Side-chain replacements in a minibinder designed against CcmA

The target was the cell shape determination protein CcmA, from bacteria.

Target sequence: MFSKSSKSQRPVSPASATGAKKTPFSLIGGDVSITGDLSASVDLHIDGRIEGDITCAALVQGPDSHIMGHVIASSARLAGLVDGSITAEELTVESSARITGDVTYRRISIEPGSRIDGRLTHRDGEETPAAELKLITSDGAA

Starting binder sequence: SSSRARYKIIIVATLEEFERKREEYGLDDVEEVGDALVAKSPNIVLIYPKGEGSVAKALAEAAR

All structures and changes in binding described here were computed predictions, and none was measured in the laboratory.

1. The first variant combined L59→I and A60→R, both in the binder's second helix. L59 had rested against target I34, while A60 had made no consistent contact with the target. The variant was predicted to be a stronger binder than the starting design, and it became the reference, the best design so far and the basis for the next variant. I59 touched target I28 as well as I34, and R60 formed a salt bridge with target D31. The branched isoleucine may have fitted this hydrophobic patch better, while arginine supplied a complementary charge beside it. Because the replacements were made together, neither could be credited alone.

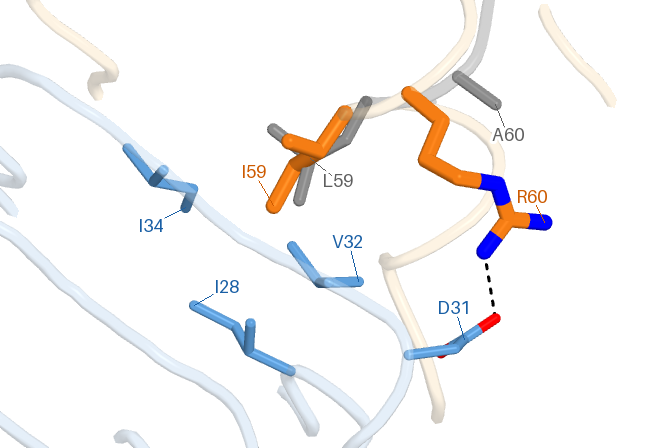
L59→I and A60→R near target I28, D31, V32 and I34, with old side chains in gray, new ones in orange and target residues in blue. Throughout, dashed lines are the polar contacts of just the one model drawn; the text counts only contacts that most of the models share.

2. E52→R reversed the charge of a binder loop residue that lay against target P24 and F25. Judged against the reference, the variant's predicted hold on the target was looser, and it was set aside. R52 touched target T23 instead, and the neighboring binder residue G53 lost its backbone hydrogen bond with target F25. A positive side chain may have been poorly suited to a stretch of the target that already carried the positive K22.

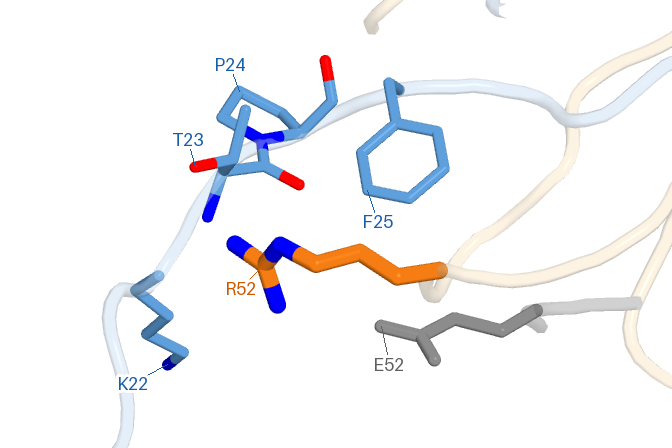
E52→R beside target K22, T23, P24 and F25.

3. S3→P and A5→G were made together in the binder's N-terminal loop. S3 had no persistent target contact, and A5 only grazed target T35. Incorporating the pair was not expected to alter affinity appreciably, so the reference stood. P3 remained away from the target, and G5 brushed T35 as alanine had. Proline restricts a backbone and glycine loosens it, but these positions probably contributed too little to the interface for either change to matter.

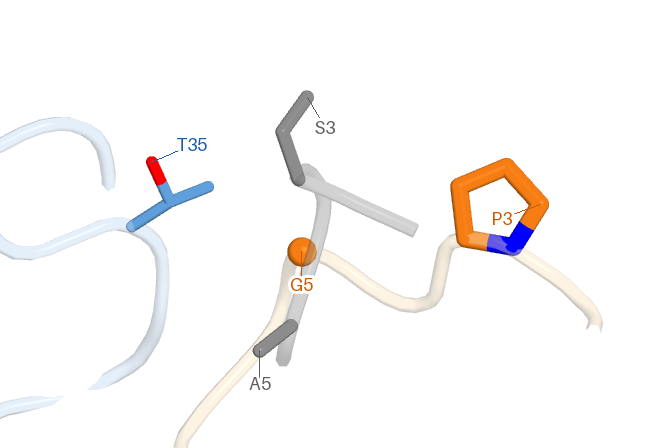
S3→P and A5→G, shown with target T35.

4. Y7→N altered the binder's first strand, where Y7 formed backbone hydrogen bonds with target T35 and D37. In the prediction, this variant bound about as well as the reference, and it was not retained. N7 kept the bond with D37 but not that with T35, and binder I59 gained a contact with target V32. Position 7 appeared to work mainly through its backbone, which would explain why the aromatic ring was dispensable.

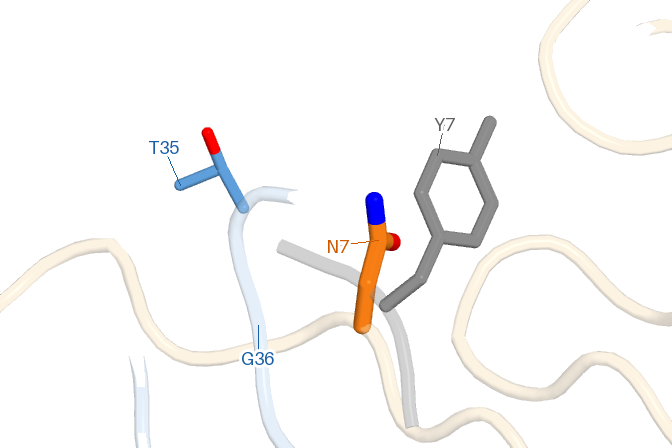
Y7→N next to target T35 and G36.

5. The next variant paired V12→L, in the binder's first strand, with the loop replacement E52→W. V12 had only marginal contact with target S41 and V42, whereas E52 lay against target P24 and F25. The modelled hold on the target was looser than that of the reference, and both replacements were dropped. The complex could not be placed reliably, so no new contacts could be assigned. Leucine might have disturbed the strand, or tryptophan might have crowded the loop, but the two effects could not be separated.

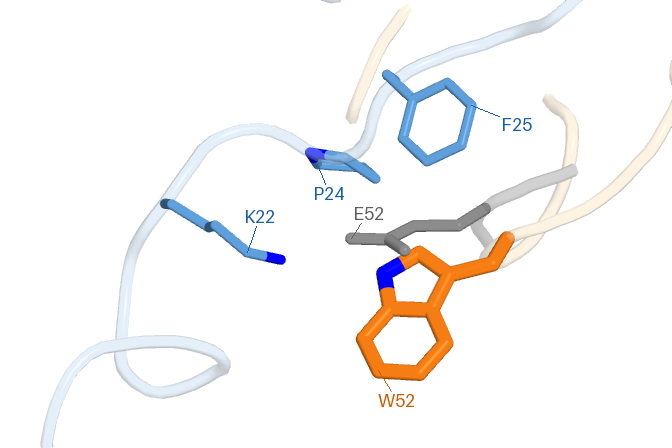
E52→W near target K22, P24 and F25, with the variant laid onto the earlier design's pose.

6. A56→S added a hydroxyl group in the binder's second helix, where alanine had been in faint contact with target L27, G29, D31 and V32. Incorporating it was predicted to boost affinity, and the variant became the reference. S56 formed a hydrogen bond to the backbone of target G29. Serine probably suited the site because it could reach a backbone polar group while adding very little bulk.

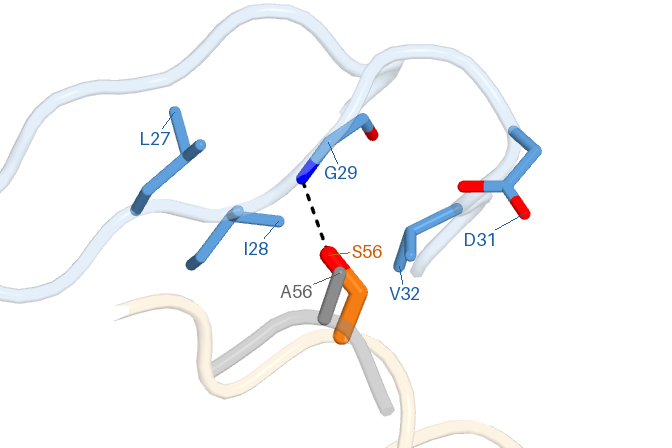
A56→S among target L27, I28, G29, D31 and V32, with the old binder laid onto the new pose.

7. I59→W placed a large aromatic side chain at the binder helix position that contacted target I28 and I34. The variant was computed to be a weaker binder than the reference, and I59 was kept. W59 still touched I34 but no longer I28. In the nearby binder loop, E52 lost contact with target P24, and S54 with target L27. The rigid indole was probably too large for a site that accommodated leucine and isoleucine, and it may have shifted the adjoining loop.

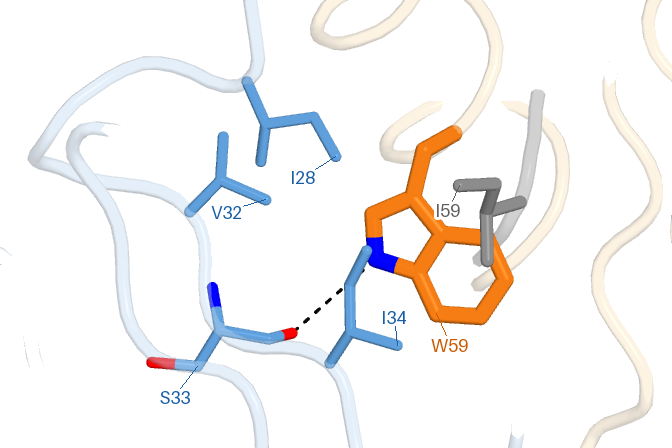
I59→W against target I28, V32, S33 and I34.

8. V55→A shortened a binder loop residue that leaned on target S26 and formed a backbone hydrogen bond with target L27. Relative to the reference, the predicted hold was far looser, and the replacement was discarded. A55 only skimmed S26 and L27. Binder G53 also lost its backbone bond with L27, and binder S54 its contact with that residue. Binder S56 gained hydrogen bonds to the L27 backbone, which evidently did not compensate. The valine side chain seemed to position the whole loop for backbone pairing with the target.

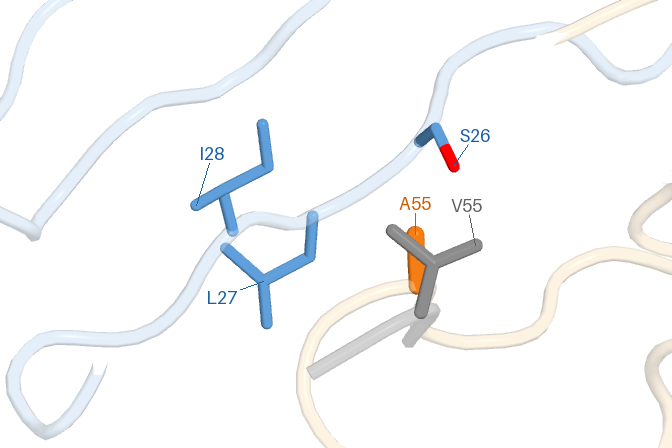
V55→A beside target S26, L27 and I28.

9. Y7→H returned to the binder strand residue whose backbone paired with target T35 and D37. This replacement was predicted to leave affinity essentially unchanged, and tyrosine stayed in the reference. H7 preserved both backbone bonds, and binder I59 picked up a contact with target V32. Together with the asparagine variant, this suggested that the identity of the side chain mattered little at position 7.

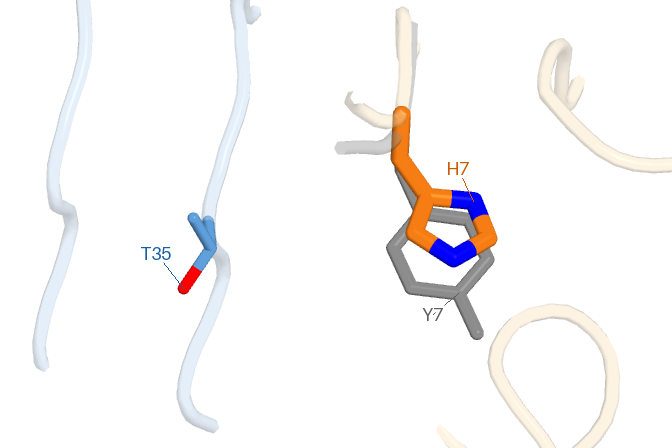
Y7→H next to target T35.

10. R6→W replaced the loop residue just before the binder's first strand. R6 had lain against target G36 and formed a salt bridge with target D37. The variant was modelled as a stronger binder than the reference and took its place. W6 spread across target T35, G36, D37 and G52 and donated a hydrogen bond to D37. Glycines leave the backbone exposed, so G36 and G52 probably offered a flat surface for the indole ring. That broader contact appeared to outweigh the lost salt bridge.

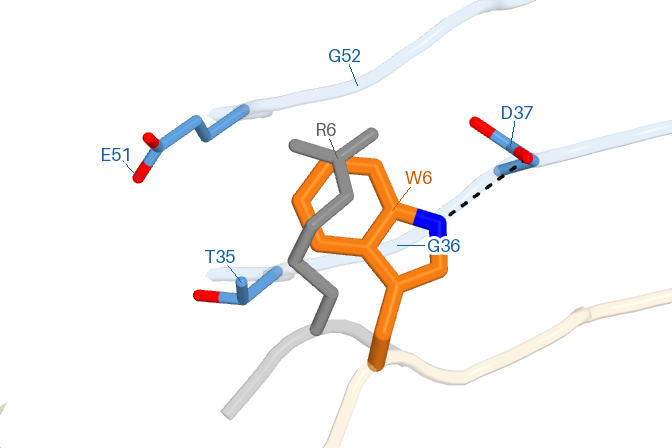
R6→W over target T35, G36, D37, E51 and G52.

11. A5→S and W6→K were combined in the same binder loop. A5 had grazed target T35, while W6 had covered target T35, G36, D37 and G52 and hydrogen-bonded to D37. Compared with the reference, the computed hold on the target was looser, and neither replacement was carried forward. S5 made no lasting contact, and K6 resembled the earlier arginine, touching G36 and forming a salt bridge with D37. Loss of the ring's broad contact was the likely cause, although a contribution from serine could not be excluded.

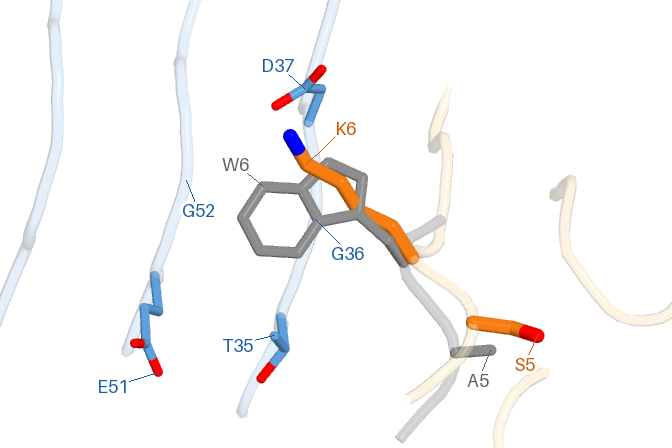
A5→S and W6→K near target T35, G36, D37, E51 and G52.

12. A63→Q lengthened a residue near the end of the binder's second helix, where alanine had made no regular contact with the target. Incorporating glutamine was expected to raise affinity, and this variant became the reference. Q63 formed hydrogen bonds to the backbone of target S33 and T35. Its amide can both donate and accept hydrogen bonds, and the longer side chain apparently brought it within reach of available groups along this target strand.

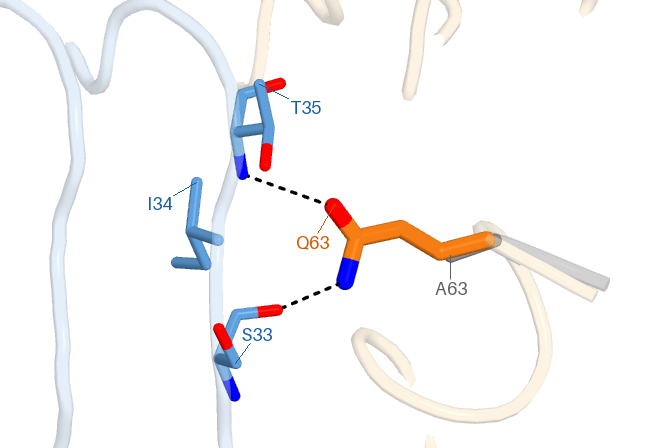
A63→Q alongside target S33, I34 and T35.

13. A13→V enlarged the loop residue following the binder's first strand, whose backbone was hydrogen-bonded to target S41. The prediction made this variant a weaker binder than the reference, so alanine was retained. V13 kept the bond and added contacts with target P24 and V42, but binder I11 lost its own contact with V42. The branched side chain may have displaced an existing hydrophobic contact, leaving a poorer fit overall.

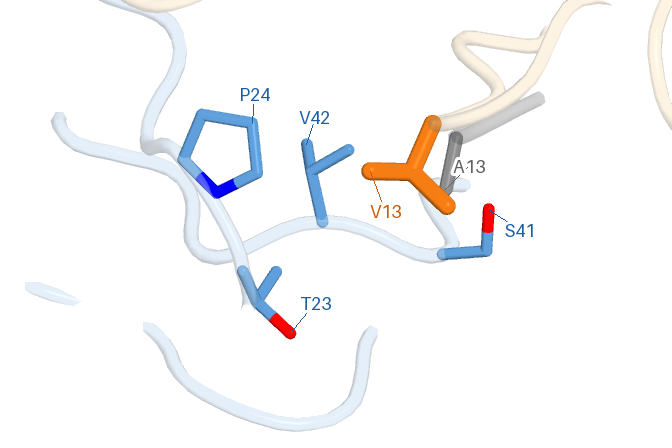
A13→V near target T23, P24, S41 and V42.

14. I10→K introduced a charge into the binder's first strand, at a residue that had only slight contact with target S39. Against the reference, the variant's predicted hold was much looser, and it was not kept. No dependable arrangement of the complex emerged, and the minor original contact did not explain so large a loss. Since side chains alternate sides along a strand, I10 probably faced away from the target-binding I9 and I11 and into the binder's core, where lysine could have destabilized the fold.

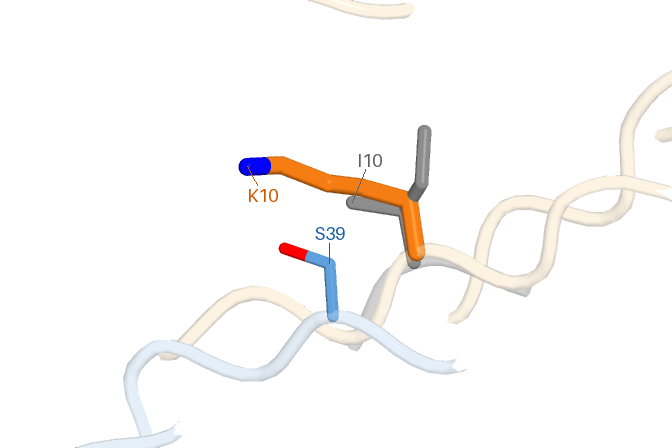
I10→K near target S39, with the variant laid onto the earlier design's pose.

15. S56→H put an imidazole ring at the binder helix position that hydrogen-bonded to the backbone of target G29. The replacement was predicted to reduce affinity sharply, and serine remained. H56 kept that bond and pressed against target G29 and V32, and binder R60 also gained a contact with V32. However, binder G53 lost its backbone bonds with target F25 and L27, and binder E52 lost contact with F25. The site seemed to need a small side chain, with the ring likely prying the preceding loop away from the target.

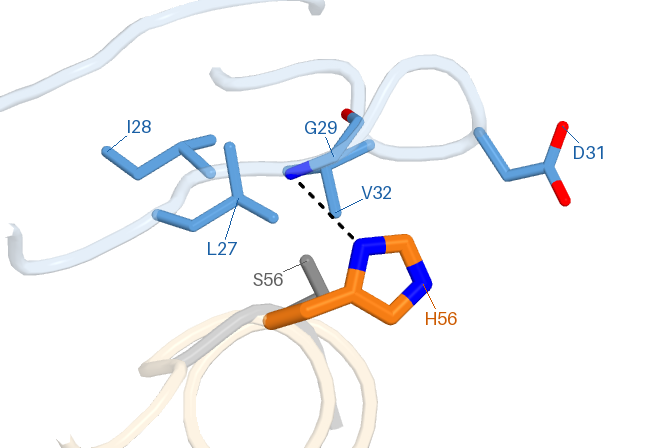
S56→H among target L27, I28, G29, D31 and V32.

16. G53→E added an acidic side chain to the binder loop residue whose backbone paired with target F25 and L27. The variant was essentially no different from the reference in predicted binding, and glycine was kept. E53 retained the bond with L27 but not that with F25, and binder E52 lost its contacts with target P24 and F25. This end of the loop thus appeared less important than the pairing with L27. It also suggested that the lost F25 bond alone did not explain the E52→R result.

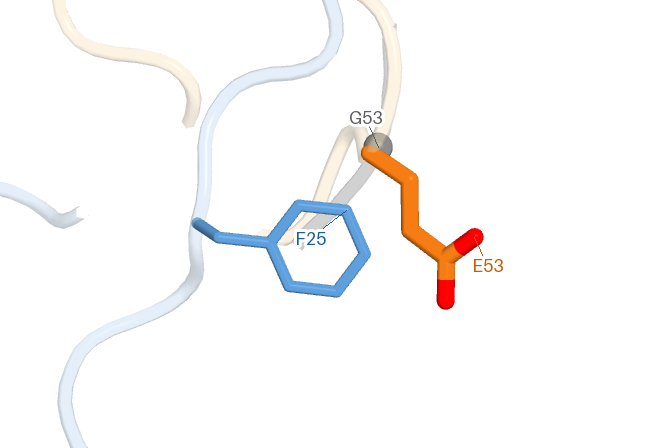
G53→E next to target F25.

17. V55→L lengthened the binder loop residue that rested on target S26 and paired through its backbone with target L27. Judged against the reference, its modelled hold was looser, and it was not adopted. L55 touched target S26 and I28 but lost the backbone bond with L27, while binder S56 gained a hydrogen bond to the L27 backbone. Binder E52 lost contact with target P24 and F25, and binder G53 lost its bond with F25. Since both alanine and leucine disrupted the pairing, valine's size and branching probably set the loop's position.

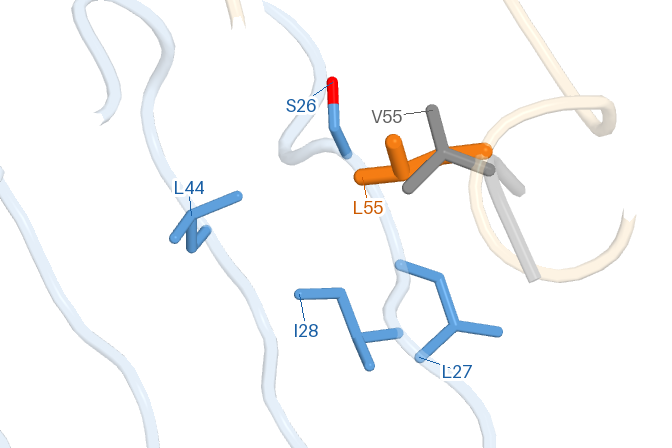
V55→L beside target S26, L27, I28 and L44.

The best design overall was variant 12, which carried R6→W, A56→S, L59→I, A60→R and A63→Q. It was predicted to bind far more strongly than the starting design, and its interface was modelled with confidence.

Final binder sequence: SSSRAWYKIIIVATLEEFERKREEYGLDDVEEVGDALVAKSPNIVLIYPKGEGSVSKAIREAQR

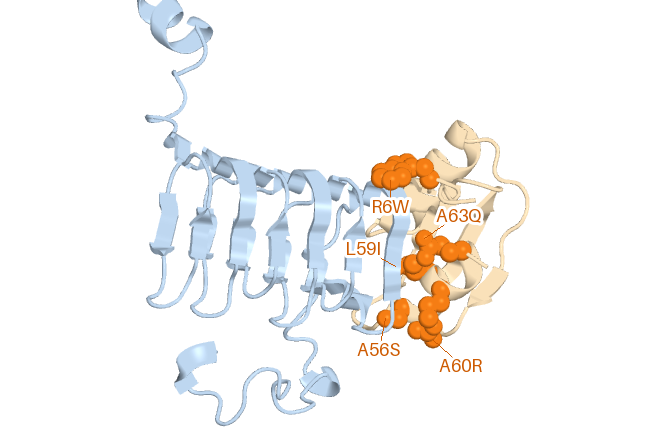
The final complex, with the target in pale blue, the binder in pale orange and the side chains that differ from the start as orange spheres.

The predictions favored a binder that paired with the target's backbone in two regions. Binder Y7, I9 and I11 ran along target T35 to S41, with the isoleucines covering target I34, L38, A40 and V42, and binder A13 and E17 hydrogen-bonded to target S41. Binder G53 to V55 formed the second region, centered on target L27, where valine was preferred at position 55. Around these, the favored side chains were a flat aromatic at position 6 over target G36 and G52, a small hydrogen-bonding residue at 56 for target G29, and an amide at 63 for the backbone of target S33 and T35. A branched aliphatic at 59, against target I28, V32 and I34, was favored in combination with a positive charge at 60 for target D31.

Binder positions 3, 5, 7 and 53 tolerated some change. The predictions argued against added bulk at 13, 56 and 59, a smaller or longer side chain at 55, and a positive charge at 10 or 52. New contacts were generally unhelpful when they came at the expense of existing packing or the backbone pairing with target L27.